Designing a minibinder for acyl carrier protein

A serine at the start of a helix is the landmark of this site on acyl carrier protein: in the cell, it bears the phosphopantetheine arm that holds growing acyl chains. Around it, hydrophobic side chains lie among many acidic ones.

Target sequence: MSNIEERVKKVIAERLSVDEGEIKNESHFIDDLGADSLDLVELVMDLETEFDITIEDEQAEKITSVQSAIDQIEANIG

The binder is a helical miniprotein of 84 residues. Its starting sequence is: MSEEVRRILLRWFSDFEVKALEWLVRKHIRSFRERGEEEGLARRVFEAIRDLVERRVRPRVRGEGELQEFLRAVRELIREEVAQ

Structure prediction before any mutation:
Amino acid sequence: MSNIEERVKKVIAERLSVDEGEIKNESHFIDDLGADSLDLVELVMDLETEFDITIEDEQAEKITSVQSAIDQIEANIG
Amino acid sequence: MSEEVRRILLRWFSDFEVKALEWLVRKHIRSFRERGEEEGLARRVFEAIRDLVERRVRPRVRGEGELQEFLRAVRELIREEVAQ
């Protein structure tokens, strides 16, 4: 598990109140992890803080699963 | 957002939650505009998020009066954002 992946999963676990062990890279936030639309906005804001980045609206719209969150963070850092 | 609207929202939502709500409202406004659905825009946005915000605030208010006060502030936030 990469450092980014581990950090993303910890943020998700805390925001959505799910067990970190239940989070798979392919998990969808709404369909699999019980997030609503405001949870997703708050999650993006949490990720911006965790990684000290700005996630533009167009990038945020792509964040629907754990893997897509990782991908958008890597794109911002890289 | 006006100070009055913000002050009311902050009675029940944190600063973080108010910021998230602003973002969510702007996202819905943009989505409706991109689809050409601008008639009754403030109403459409409110209807899209009403159940969500009500579910979050209902355990925090003391009764229907406070609930309606909060929802009125959400409607005003939306109206202000649409005007931009």
């Amino acid at each position: 598990m990469s450092n980014i992946e581990e950090r993303v999963k910890k943020v998700i676990a805390e925001r959505l109140s799910v067990d970190e062990g239940e989070i798979k890279n392919e998990s969808h936030f709404i369909d699999d992890l019980g997030a609503d639309s405001l949870d997703l906005v708050e999650l993006v804001m949490d990720l911006e803080t965790e990684f000290d980045i700005t996630i533009e609206d167009e990038q945020a719209e792509k964040i629907t699963s754990v893997q897509s969150a990782i991908d958008q963070i890597e794109a911002n850092i890289g | 957002m006006s100070e009055e609207v913000r002050r009311i929202l902050l009675r029940w939502f944190s600063d973080f939650e108010v910021k998230a709500l602003e973002w969510l409202v702007r996202k819905h406004i943009r989505s409706f505009r991109e689809r050409g659905e601008e008639e009754g825009l403030a109403r459409r946005v409110f209807e899209a998020i009403r159940d969500l915000v009500e579910r979050r605030v209902r355990p925090r208010v003391r009764g229907e009066g406070e609930l309606q006060e909060f929802l009125r502030a959400v409607r005003e936030l939306i109206r202000e954002e649409v005007a931009q």

All structures and outcomes here are computed rather than measured, so read every effect on binding as a prediction. Each mutant makes one swap in the template, the best binder so far, and is compared with it.

Mutant 1. Problem: In the binder's second helix, what does Glu17 to Arg do? Solution: It is predicted to impair binding. Glu17 sits near a like charge, the target's Glu42, whereas Arg17 forms a salt bridge with that residue and touches the target's Leu38. These contacts look favorable and do not explain the result. Glu17 stays.

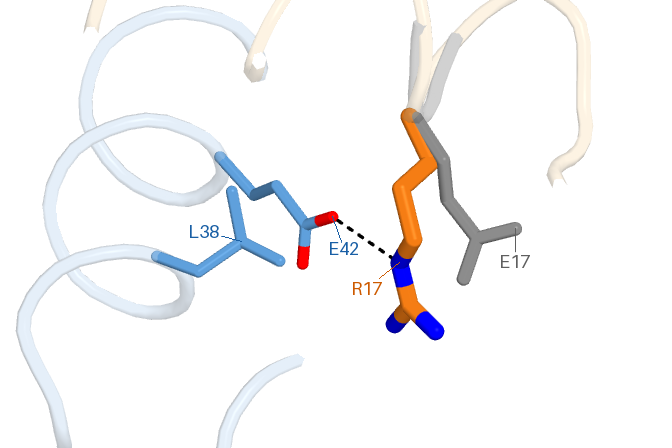
Glu17 to Arg, with the old side chain in gray, the new one in orange, and target Leu38 and Glu42 in blue. Here and below, any dashes link polar atoms that lie close in one sampled model; a bond that most other predictions lack is treated as absent in the text.

Mutant 2. Problem: How does Arg56 to Met, in the binder's third helix, fare? Solution: It ranks far worse. Arg56 forms salt bridges with the target's Asp36, Asp39 and Glu42 and rests against its Leu38. The mutant cannot be placed reliably on the target, probably because neutral methionine offers the acidic cluster no opposite charge.

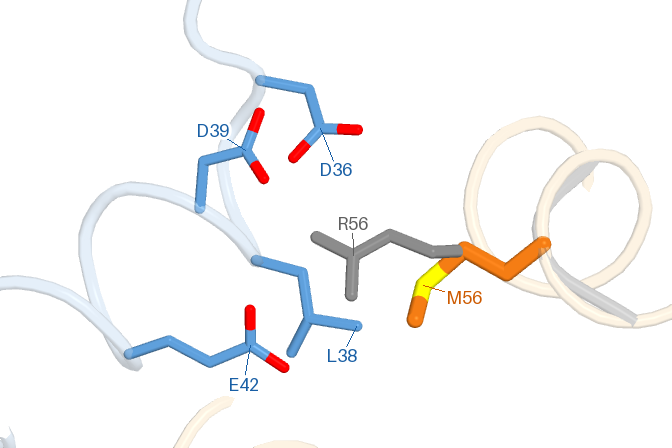
Arg56 to Met, laid onto the template's pose, with target Asp36, Leu38, Asp39 and Glu42.

Mutant 3. Problem: What follows from swapping Ala20 to Phe in the second helix? Solution: A much weaker binder is expected. The methyl group of Ala20 lies against the target's Glu42, and with phenylalanine no dependable binding mode emerges. The ring is likely too bulky for so close an approach.

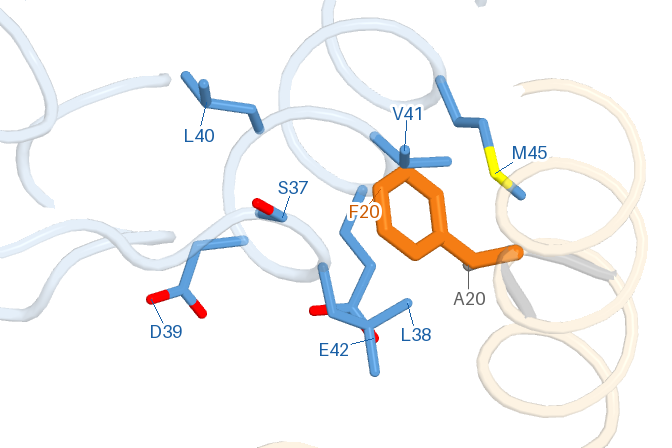
Ala20 to Phe, overlaid on the template's pose, with target residues including Leu38, Val41, Glu42 and Met45.

Mutant 4. Problem: Farther along that helix, what is the effect of Arg30 to Tyr? Solution: The swap is predicted to destabilize the complex greatly. Arg30 leans on the target's Asp57 and makes a salt bridge with it, while the mutant's placement is uncertain. Tyrosine's lack of positive charge is a plausible cause.

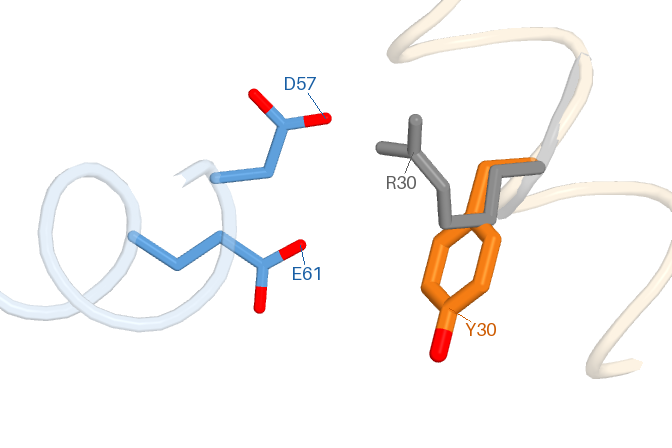
Arg30 to Tyr, set on the template's pose, near target Asp57 and Glu61.

Mutant 5. Problem: Where does Arg56 to Tyr rank? Solution: Far worse than the template. Arginine's salt bridges to the target give way to a model with no trustworthy interface. A large ring and a hydroxyl apparently cannot stand in for the charge.

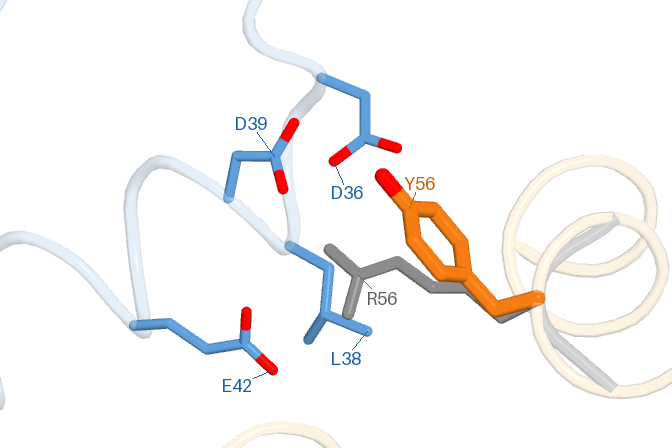
Arg56 to Tyr, superimposed on the template's pose, beside target Asp36, Leu38, Asp39 and Glu42.

Mutant 6. Problem: What happens with a polar amide, Arg56 to Asn? Solution: Binding is predicted to be severely impaired, and the binder finds no convincing position. Asparagine can donate hydrogen bonds, but it is neutral and probably too short to span the target acids that arginine reaches.

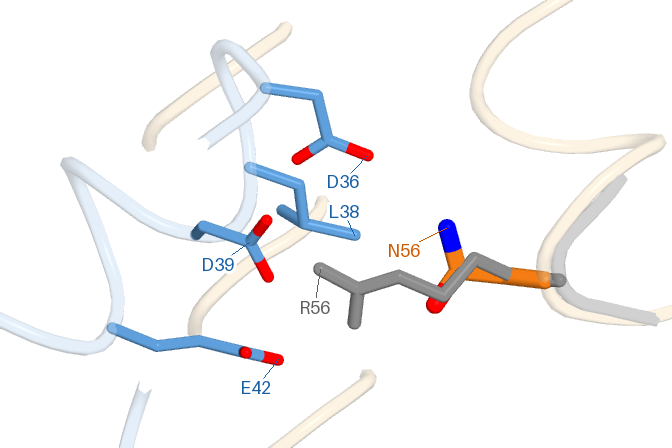
Arg56 to Asn, laid onto the template's pose, with target Asp36, Leu38, Asp39 and Glu42.

Mutant 7. Problem: How does the complex respond to Trp23 to Ile, in the binder's second helix? Solution: It is predicted to be strongly destabilized. Trp23 covers the target's Val41, Val44, Met45 and Ala60 and hydrogen-bonds to its Asp57. Isoleucine has less surface and no side-chain donor, which may be why the mutant's docking is unreliable.

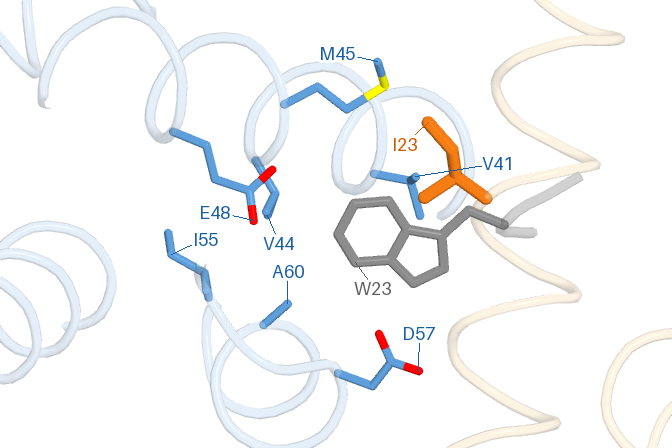
Trp23 to Ile among target residues including Val41, Val44, Met45, Asp57 and Ala60.

Mutant 8. Problem: What does Trp23 to Val give? Solution: This mutant is expected to be a far weaker binder, and its bound arrangement is unresolved. Smaller still than isoleucine, valine presumably replaces neither the indole's broad hydrophobic contact nor its hydrogen bond. The starting design remains the template.

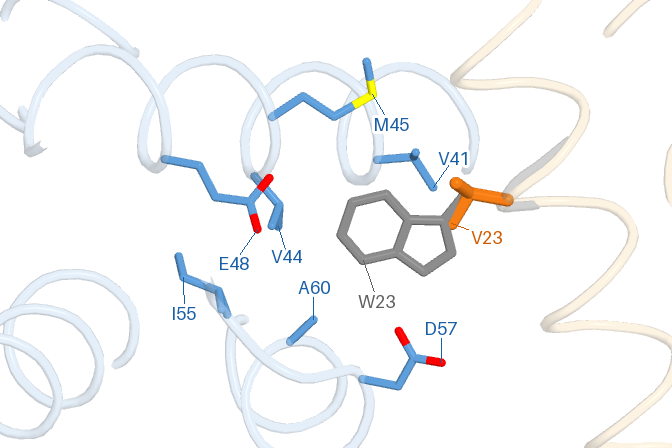
Trp23 to Val, overlaid on the template's pose, with target residues including Val41, Val44, Met45 and Asp57.

Mutant 9. Problem: In the third helix, what comes of Leu52 to Ile? Solution: It is predicted to improve binding greatly. Leu52 touches the target's Asp36, Ser37 (the landmark serine) and Leu38, while Ile52 touches only Asp36. Elsewhere, binder Trp23 gains contact with target Glu48, and binder Arg56 loses its salt bridge to target Asp36. Branching nearer the backbone may let the binder seat differently, though the contacts alone do not explain so large a gain. This mutant becomes the template.

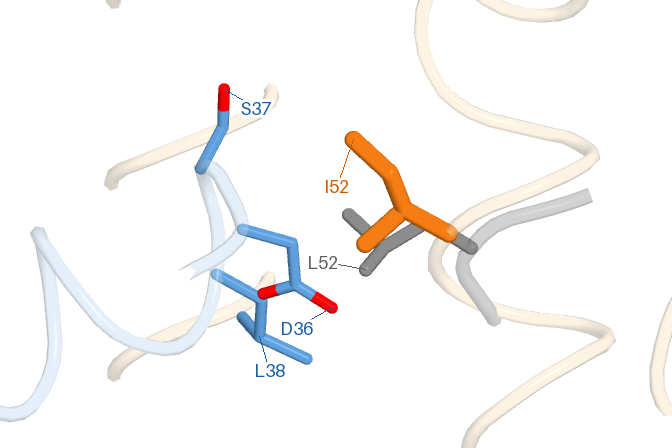
Leu52 to Ile beside target Asp36, Ser37 and Leu38.

Mutant 10. Problem: How does Leu24 to Lys, in the second helix, compare with the template? Solution: It ranks far worse. Leu24 nestles against the target's Ser37, Leu38 and Val41, whereas the lysine mutant has no well-defined placement. Burying a charge on this largely nonpolar patch is likely costly, even on an acidic target.

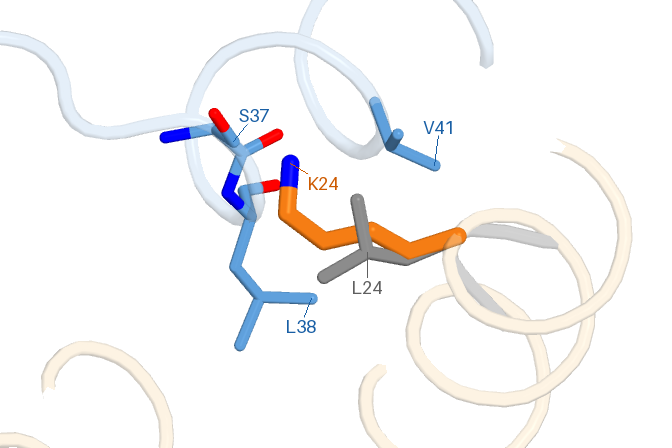
Leu24 to Lys, set on the template's pose, with target Ser37, Leu38 and Val41.

Mutant 11. Problem: With Ile52 now in the binder, what does Ala20 to Phe do? Solution: Again it is predicted to impair binding severely. In this template Ala20 meets the target's Glu42 and Met45, and the mutant yields no credible complex. Crowding remains the likely reason.

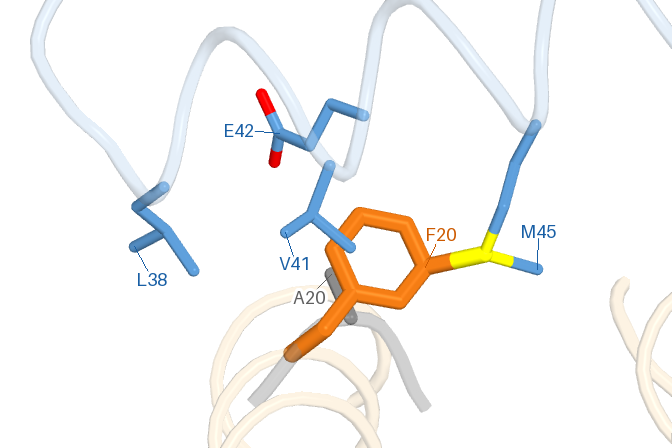
Ala20 to Phe near target Leu38, Val41, Glu42 and Met45.

Mutant 12. Problem: What is expected of Arg56 to Ala? Solution: A much weaker binder is predicted. The template's Arg56 still pairs with target Asp39 and Glu42 and lies along target Leu38, but with alanine the binding geometry is in doubt. All the replacements tried here are neutral, which suggests that the charge matters, perhaps along with arginine's reach.

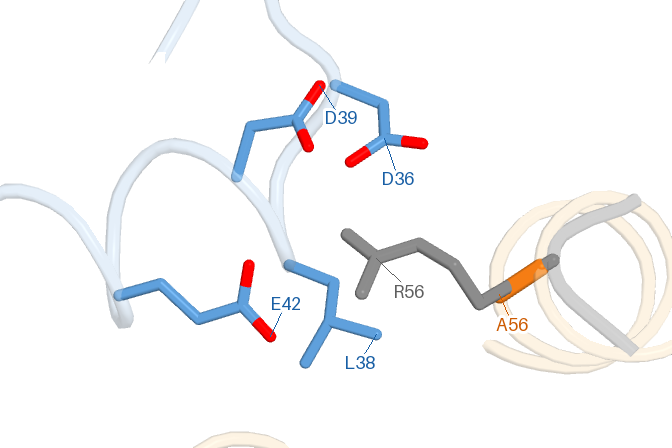
Arg56 to Ala, laid onto the template's pose, with target Asp36, Leu38, Asp39 and Glu42.

Mutant 13. Problem: What is the effect of Lys27 to Leu in the second helix? Solution: The swap is predicted to stabilize the complex. Lys27 makes no lasting contact with the target, whereas Leu27 settles against its Asp57. Binder Trp23 also gains contact with target Ile55, and binder Arg30 with target Glu58. One turn from the tryptophan, leucine may firm up the edge of the hydrophobic patch. Leu27 joins Ile52 in the template.

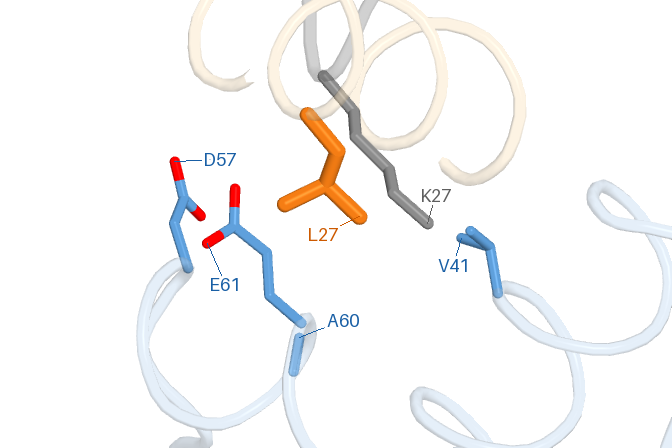
Lys27 to Leu with target Val41, Asp57, Ala60 and Glu61.

Mutant 14. Problem: At the same position, how does Leu27 to Gln fare? Solution: It ranks worse. Where leucine rests on the target's Asp57, glutamine only grazes its Val41 and Ala60. Binder Trp23 loses contact with target Ile55 and Ala60, as does binder Arg30 with target Glu61. Nonpolar packing seems to suit this spot better than flexible, polar glutamine or lysine, and Leu27 stays.

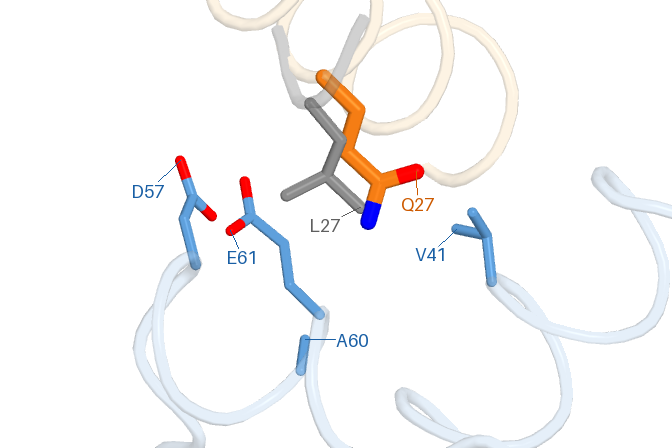
Leu27 to Gln with target Val41, Asp57, Ala60 and Glu61.

Mutant 15. Problem: In a binder loop, what does Phe13 to Met change? Solution: Predicted binding is essentially unchanged. Phe13 lies against the target's Leu38, which methionine merely brushes, so close packing here appears to add little. The template keeps Phe13.

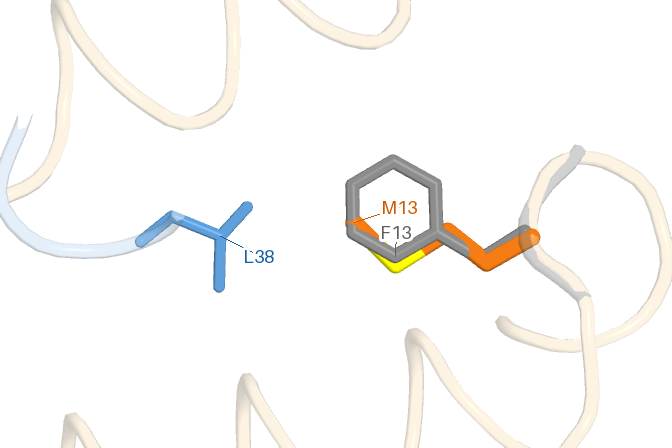
Phe13 to Met next to target Leu38.

Mutant 16. Problem: Where does Phe13 to Tyr rank? Solution: About level with the template. Tyrosine preserves the contact with the target's Leu38, and binder Leu27 picks up target Ala60. The added hydroxyl seems to be tolerated without benefit, and the swap is not carried forward.

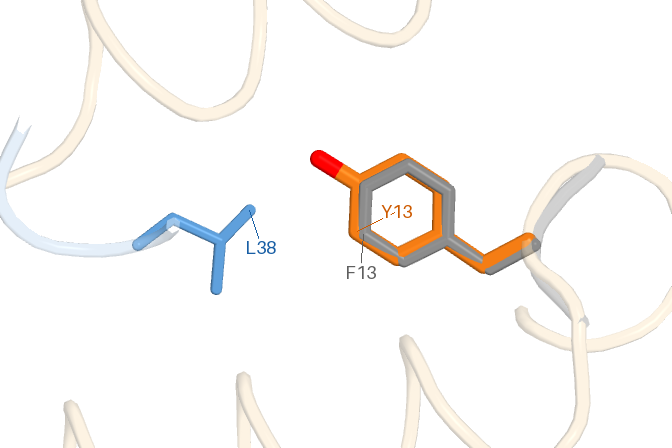
Phe13 to Tyr next to target Leu38.

Mutant 17. Problem: What follows from Arg55 to Gln in the third helix? Solution: A binder of similar strength is expected. Arg55 forms a salt bridge with the target's Asp36, while glutamine makes no persistent contact. This ion pair looks dispensable, perhaps because water competes for it. The template is unchanged.

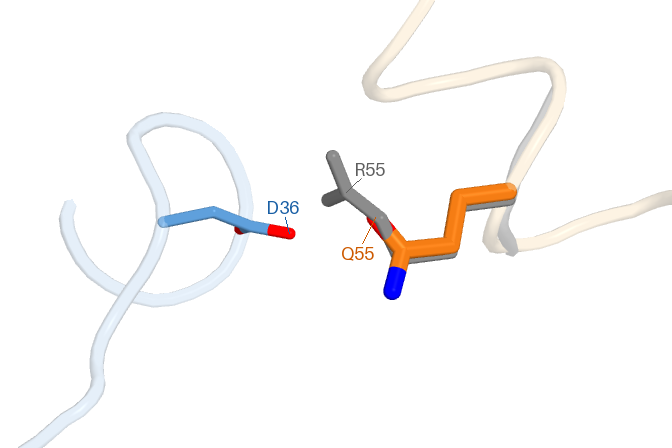
Arg55 to Gln near target Asp36.

Mutant 18. Problem: In the second helix, what does Arg26 to Phe do? Solution: It is predicted to impair binding. Arg26 only skims the target's Asp57, whereas Phe26 presses against it. Binder Lys19 also gains contact with target Met45, and binder Leu27 with target Glu61. The added contacts do not explain the decline, which may come from trading a positive charge for a nonpolar ring beside an acid. Arg26 stays.

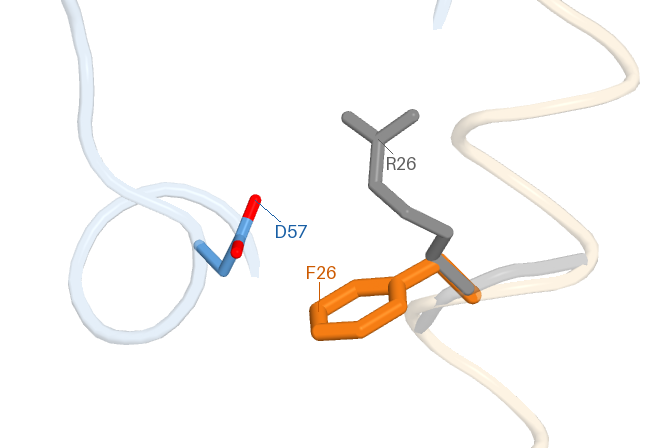
Arg26 to Phe beside target Asp57.

The best design overall is mutant 13, which carries Leu52 to Ile and Lys27 to Leu. It ranks far better than the start, and its interface is modeled with confidence.

Final sequence: MSEEVRRILLRWFSDFEVKALEWLVRLHIRSFRERGEEEGLARRVFEAIRDIVERRVRPRVRGEGELQEFLRAVRELIREEVAQ

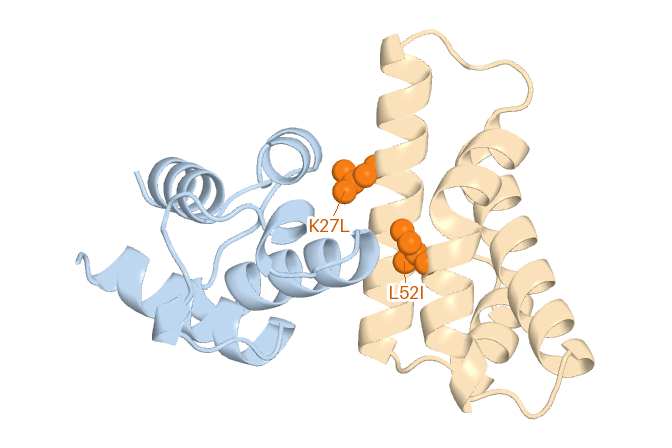
The whole final complex, with the target in pale blue, the binder in pale orange, and binder Leu27 and Ile52 as orange spheres.

For this target, the predictions favor a hydrophobic helix face flanked by positive charges. At its center, binder Trp23 spreads a large ring over target Val41, Val44, Met45, Ile55 and Ala60 and hydrogen-bonds to target Asp57. Around it, the binder does best with a small side chain at position 20 and leucines at 24 and 27, while isoleucine is preferred to leucine at 52. On one flank, binder Arg56 pairs with target Asp39 and Glu42. On the other, binder Arg30 pairs with target Glu61 in the final model, in place of its starting partner, Asp57.

Binder positions 13 and 55 tolerate the swaps tried. The predictions disfavor bulk at 20, small aliphatic side chains at 23, lysine at 24, polar side chains at 27, and replacing arginine with a neutral residue at 26, 30 or 56. They also disfavor arginine at 17, so even on this acidic target, an extra salt bridge is no guarantee of better predicted binding.